The target was a GAF domain-containing protein from Alphaproteobacteria, possibly a single domain of the full protein, and the binder was an 86-residue minibinder. All structures and changes in binding described here were predicted by computer, with nothing measured in the lab.

Target sequence: MIYDQLHAACAALGTRLFTVTVQDLTLDVARRAYTSHPMEYPVSGTKPLTRDGWYDHCITGQQTFVANTTPEFAKYFFDHALISSLGLGSCINIPLVENGAVLGTVNLLAEEHHFTPEKLAAYEALVAQHHTALAAEMAKG

Starting binder: GPRLDADLSEFEDNPRAQEYLEEFQEWVDEELAELIAAGLSDREQQEALNEFYEDELEAAENESDQEVVKRVFRGAMRQFFPNGRI

The site combined a strand surface around target Arg32, Asn93 and Leu109 with neighbouring loops and short helices, notably target Met39 to Pro42 and Ala74 to Ser85. The starting binder met it with helices 2 and 3 and its C-terminal loop. Each variant was built on the best design so far, the incumbent, and compared with it.

## Variant 1: helices 2 and 3

Gln46Val + Asn50Leu + Lys70Thr pushed predicted binding downward. Binder Gln46 had packed on target Phe78 and hydrogen-bonded to its backbone, Asn50 had rested on target Ala81, and Lys70 had grazed target Ser85. Valine cannot make that side-chain hydrogen bond, but the variant could not be placed reliably, so the cause stayed open.

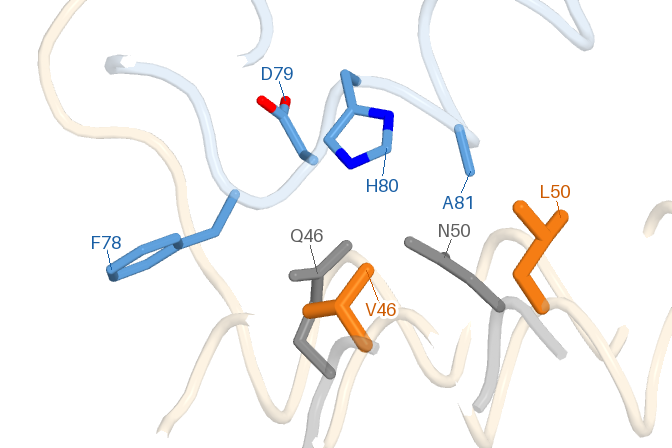
Gln46Val and Asn50Leu near target Phe78, Asp79, His80 and Ala81, with old side chains gray, new ones orange and target residues blue. Only one of the repeated predictions is pictured each time, with dashes for its possible hydrogen bonds; the description keeps to bonds found in a majority of the models.

## Variant 2: position 43

Within the binder, Arg43Leu decreased the predicted affinity for the target. The arginine, in helix 2, had packed on target Phe78, and no dependable pose emerged with leucine. Since leucine can also pack on a ring, arginine's reach or charge probably mattered.

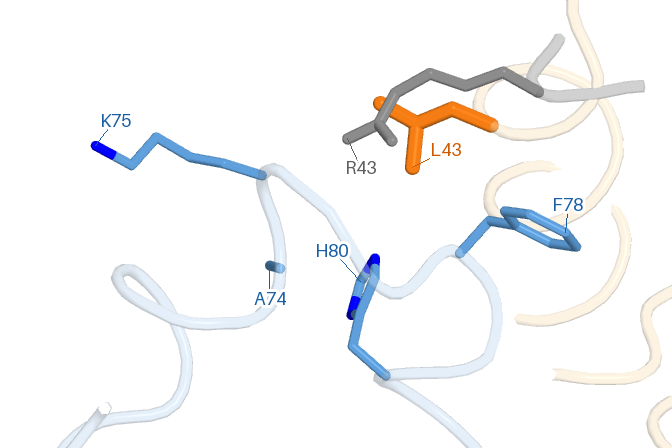
Arg43Leu near target Ala74, Lys75, Phe78 and His80.

## Variant 3: helix 3 and the terminal loop

For Arg74Thr + Arg85Gln + Ile86Val, the modelled strength of binding grew, making this the incumbent. In helix 3, Thr74 kept contact with target Glu40 but lost target Leu82, Ser85 and Leu86. In the loop, Gln85 still packed on target Trp54 and Phe77 but gave up the salt bridge to target Asp52. Val86 stayed against target Tyr41, Phe77 and Leu109 while losing target Ile83.

The pose also shifted, bringing binder Glu47 onto target His80 and binder Tyr53 onto target Ser85. Smaller side chains may have let helix 2 settle better, though no single substitution could be credited.

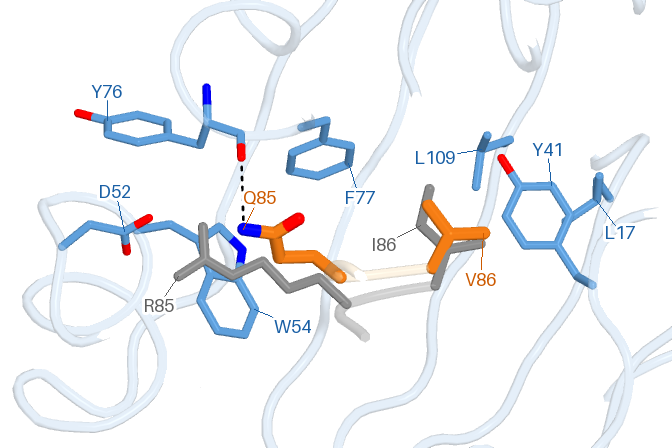
Ile86Val and Arg85Gln among target Leu17, Tyr41, Asp52, Trp54, Tyr76, Phe77 and Leu109.

## Variant 4: positions 42 and 85

Introducing Asp42Glu + Gln85Arg decreased the computed affinity. Binder position 42, in helix 2, had no lasting target contact either way. Arg85 regained the salt bridge to target Asp52 and a hydrogen bond to the target Thr50 backbone, but binder Glu47 and Glu54 lost their packing on target His80 and Ala81. Those helix 2 losses may have outweighed the gain.

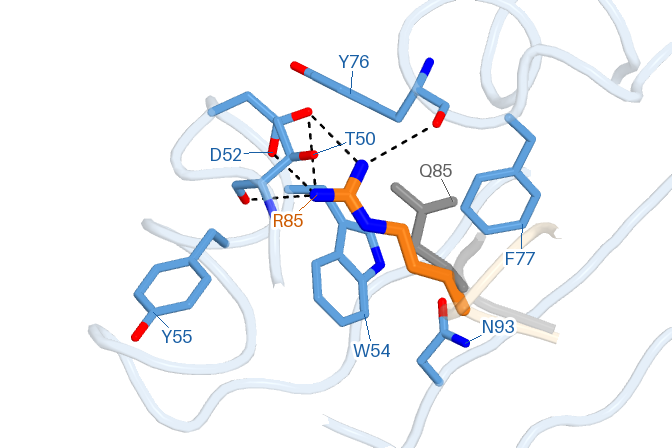
Gln85Arg near target Thr50, Asp52, Trp54, Tyr76 and Phe77.

## Variant 5: position 83

With Asn83Ser, the binder was predicted to bind better, and the variant became the incumbent. The loop asparagine had only brushed target Lys47 and Phe78. Serine packed on target Lys47 and made a backbone-to-backbone hydrogen bond with target Pro48, suggesting that a smaller side chain let the loop lie closer. Binder Thr74 and Met77 also gained contact with target Leu82.

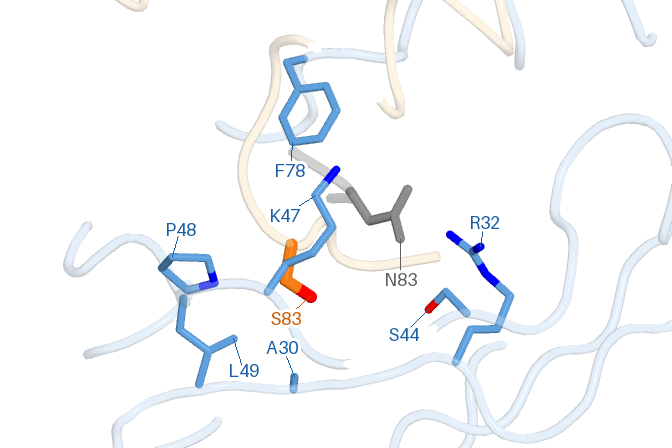
Asn83Ser near target Arg32, Lys47, Pro48 and Phe78.

## Variant 6: positions 43, 77 and 85

The predicted affinity of Arg43Glu + Met77Tyr + Gln85Arg sank far below the incumbent's. Binder Arg43 had hydrogen-bonded to the backbone of target Ala74 and Lys75, whereas glutamate only packed on target Phe78. Tyr77, in helix 3, kept contact with target Asp79 and bonded to its backbone but lost target Leu82. Arg85 again paired with target Asp52. Glutamate cannot donate hydrogen bonds to backbone carbonyls, which made position 43 a plausible cause.

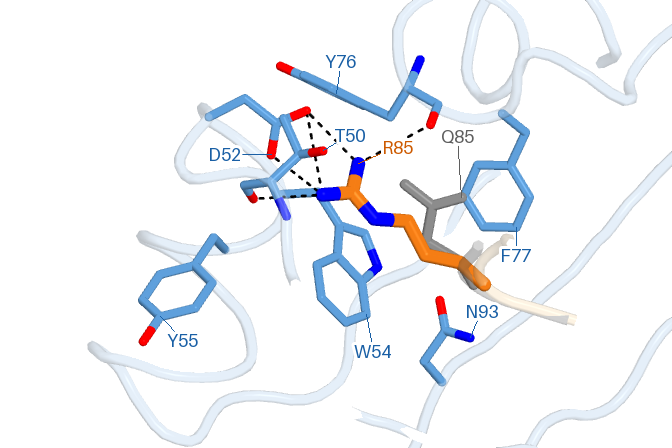
Gln85Arg beside target Thr50, Asp52, Trp54, Tyr76 and Phe77.

## Variant 7: positions 73 and 77

Phe73Leu + Met77Tyr drove computed binding sharply downward. In helix 3, Phe73 had packed on target Leu82, which leucine scarcely reached. Tyr77 kept methionine's packing on target Asp79 and Leu82 and added a hydrogen bond to the target Phe78 backbone. Helix 2 lost contacts with target Ala74, His80 and Ala81, so the smaller residue at 73 may have unsettled the helices.

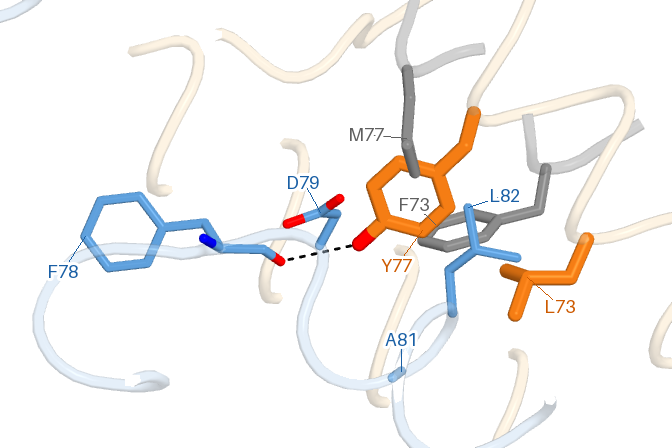
Met77Tyr and Phe73Leu near target Phe78, Asp79, Ala81 and Leu82.

## Variant 8: positions 77 and 85

Met77Tyr + Gln85Arg increased the binder's predicted affinity, and both were carried into the new incumbent. Tyr77 packed on target Asp79 and Leu82, as methionine had. Arg85 kept glutamine's packing on target Trp54 and Phe77 while adding the salt bridge to target Asp52 and the bond to the target Thr50 backbone.

Arginine's long stem and charged tip suit aromatic rings lying beside an acid, but variant 4 suggested that any benefit depended on the rest of the binder. Variant 6 differed from this one only by Arg43Glu, which tied its failure to that substitution.

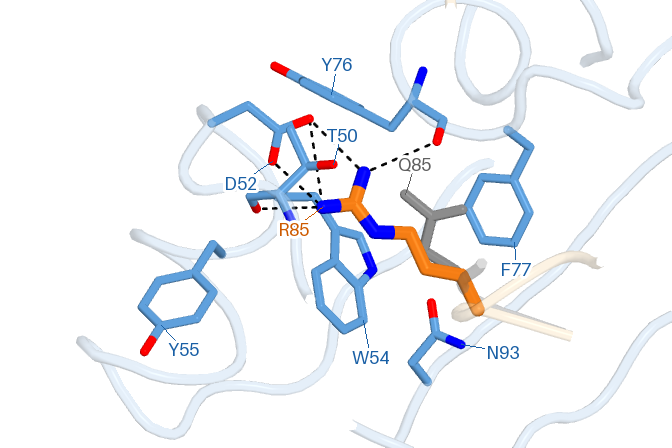
Gln85Arg with target Thr50, Asp52, Trp54, Tyr76 and Phe77.

## Variant 9: positions 29 and 43

For Asp29Glu + Arg43Glu, the expected strength of binding shrank greatly. Binder position 29, in helix 1, stayed off the interface. Arg43 had bonded to the target Lys75 backbone and packed on target Phe78, and glutamate kept neither contact. The terminal loop also lost backbone bonds to target Lys47 and Arg32. This agreed with variant 6, although Asp29Glu was not tested alone.

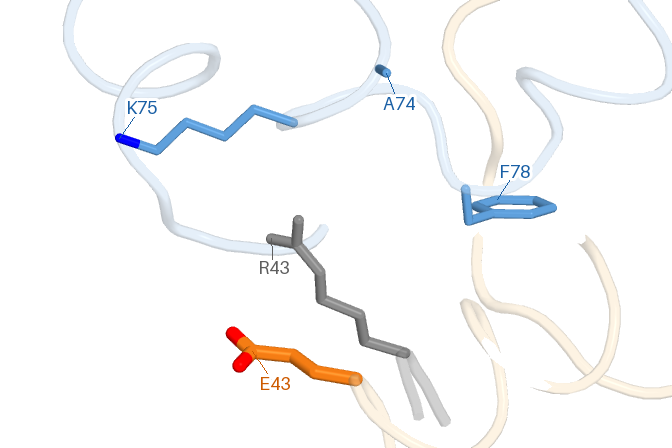
Arg43Glu near target Ala74, Lys75 and Phe78.

## Variant 10: position 73

Introducing Phe73Leu alone greatly decreased the modelled affinity. In this incumbent, neither side chain touched the target consistently, and the only loss was binder Ser83 packing on target Tyr41. The contacts did not explain so large a drop. The ring may have supported the binder's own fold.

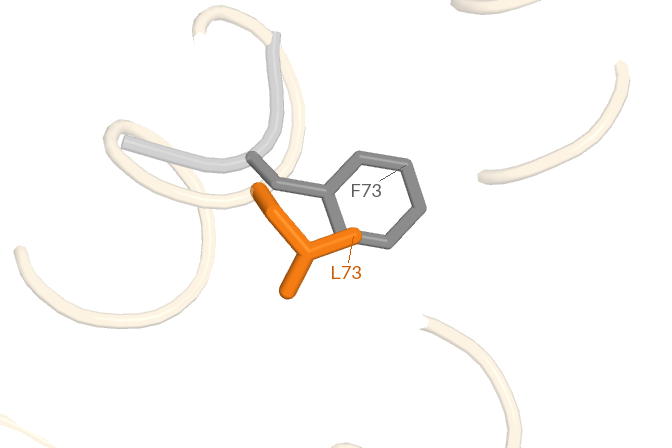
Phe73Leu, with no target residue close enough to be drawn.

## Variant 11: position 84

As for Gly84Pro, the binder ended up binding far worse in the prediction. Both glycine and proline made only glancing contact near target Thr21. However, binder Pro82 lost its backbone bond to target Lys47, and binder Ser83 came off target Tyr41. Proline restricts the backbone and lacks an amide hydrogen, so it probably distorted a loop shape that glycine allowed.

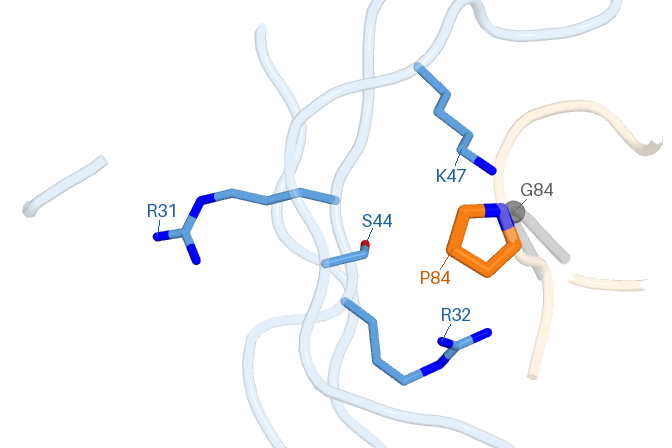
Gly84Pro near target Arg31, Arg32, Ser44 and Lys47.

## Variant 12: positions 35 and 84

The computed affinity of Leu35Ile + Gly84Pro fell well below the incumbent's. Binder position 35, in helix 1, made no regular target contact with either residue. Pro84 again only skimmed the surface, and the same loop contacts with target Lys47 and Tyr41 disappeared. The proline was probably enough to account for the result.

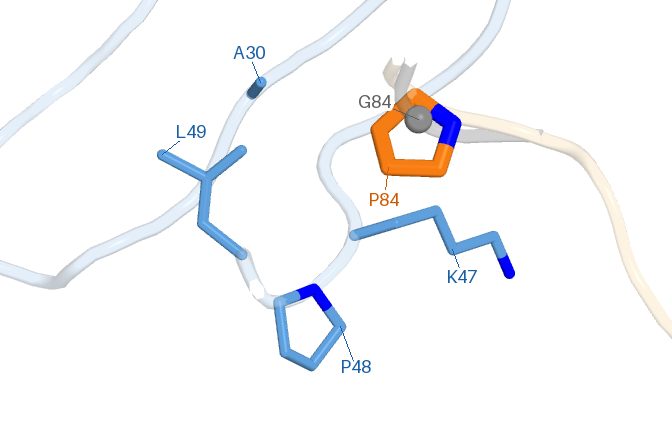
Gly84Pro near target Ala30, Lys47, Pro48 and Leu49.

## Variant 13: position 18

Gln18Leu pushed predicted binding steeply downward. This helix 1 position had no persistent target contact before or after. Even so, binder Thr74 and Arg78 lost target Met39, and binder Pro82 lost its bond to target Lys47, while binder Lys70 gained target Ser85. The effect appeared indirect, and the contacts did not reveal its cause.

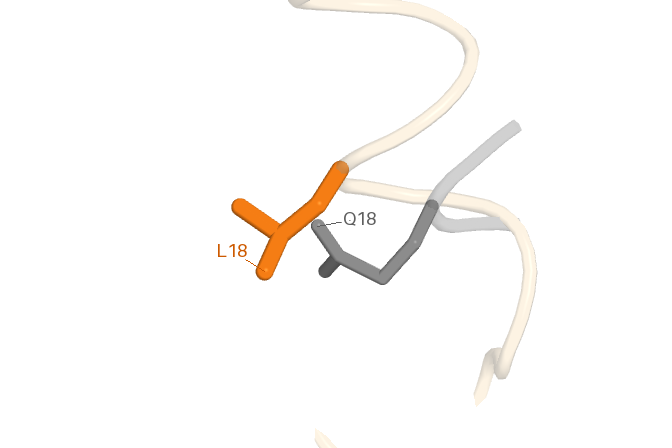
Gln18Leu, with no target residue near enough to be drawn.

## Variant 14: positions 54 and 85

Within the binder, Glu54Asn + Arg85Ala strongly decreased the expected affinity. Glu54, in helix 2, had packed on target Ala81, which the shorter asparagine hardly touched. Ala85 retained packing on target Trp54 and Phe77 and the backbone bond to target Asn93, but lost the polar contacts with target Thr50, Asp52 and Tyr76. Neighbouring loop contacts went too. Removing arginine's tip likely loosened the loop, though the two substitutions were not separated.

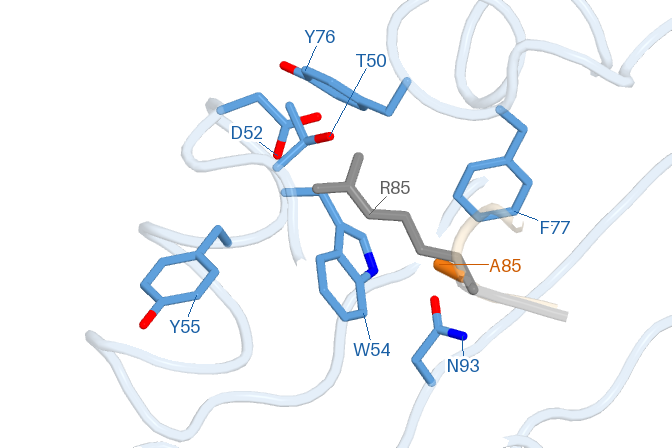
Arg85Ala near target Thr50, Asp52, Trp54, Tyr76, Phe77 and Asn93.

## Variant 15: positions 16, 43 and 73

For Arg16Asp + Arg43Glu + Phe73Leu, modelled binding weakened severely, and no reliable pose was found. Of the replaced binder residues, only Arg43 had held the target steadily, at target Lys75 and Phe78. Arg43Glu and Phe73Leu had each proved unfavorable already, so little could be learned about Arg16Asp in helix 1.

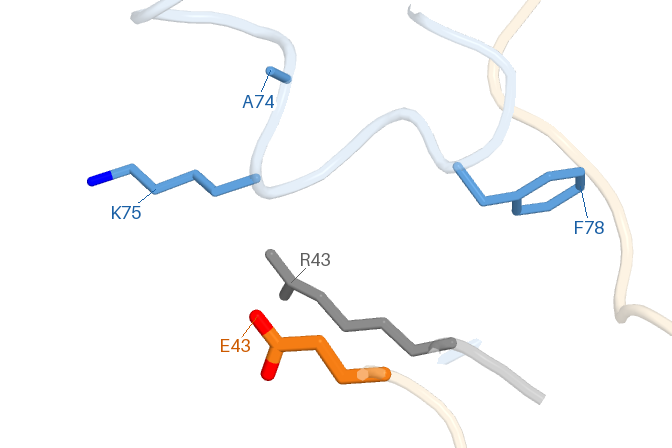
Arg43Glu beside target Ala74, Lys75 and Phe78.

## Variant 16: positions 47 and 71

Introducing Glu47Arg + Arg71Met greatly decreased the predicted affinity. Binder Glu47, in helix 2, had hydrogen-bonded to target His80, and binder Arg71, in helix 3, had packed on target Met39. Neither replacement kept a stable contact. Arginine cannot accept a hydrogen bond from histidine as glutamate can, which may have contributed, but both helices lost contacts and the blame could not be divided.

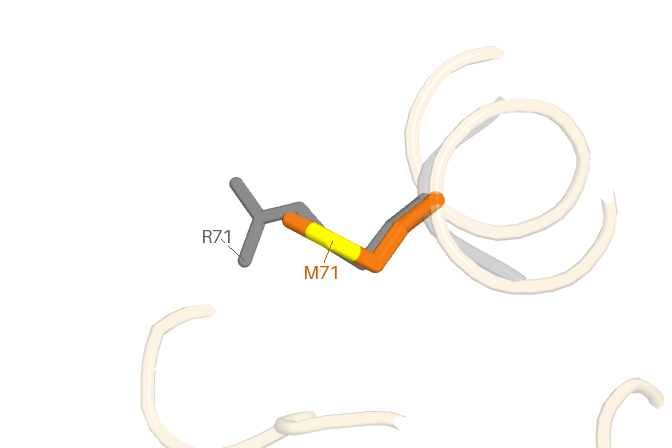
Arg71Met, with the old binder laid onto the new pose and no target residue close enough to be drawn.

## The resulting design

Variant 8 was the best overall, with a confidently modelled interface and far better predicted binding than the start. It carried Arg74Thr + Met77Tyr + Asn83Ser + Ile86Val, with position 85 back at arginine.

Final binder: GPRLDADLSEFEDNPRAQEYLEEFQEWVDEELAELIAAGLSDREQQEALNEFYEDELEAAENESDQEVVKRVFTGAYRQFFPSGRV

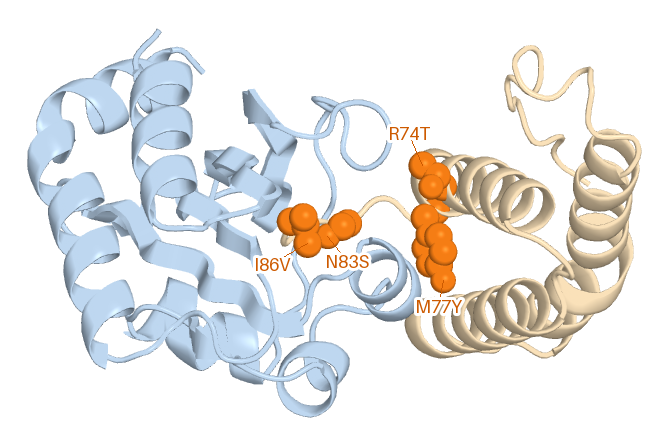
The whole final complex, with the target pale blue, the binder pale orange and side chains that differ from the start as orange spheres.

## What the target wants

The predictions favored a terminal loop lying close enough to form backbone bonds with target Arg32, Lys47 and Asn93. That meant a small serine at binder position 83, glycine at 84, arginine at 85 reaching past target Trp54 and Phe77 to Asp52, and a compact hydrophobic residue at 86 against target Tyr41, Phe77 and Leu109.

On helix 2, they favored arginine at 43 for the target Lys75 backbone and Phe78, with hydrogen-bonding side chains at 47 and 50 for target His80 and tyrosine at 53 for target Leu82 and Ser85. On helix 3, the best design placed Arg71, Thr74 and Arg78 around target Met39, and Tyr77 on target Asp79 and Leu82. Several of these positions were changed only in combination, and some not at all.

The clearest things to avoid were glutamate or leucine at binder position 43, proline at 84, and leucine at 73 or 18. Those last two showed that a residue with no steady target contact could still be critical to predicted binding.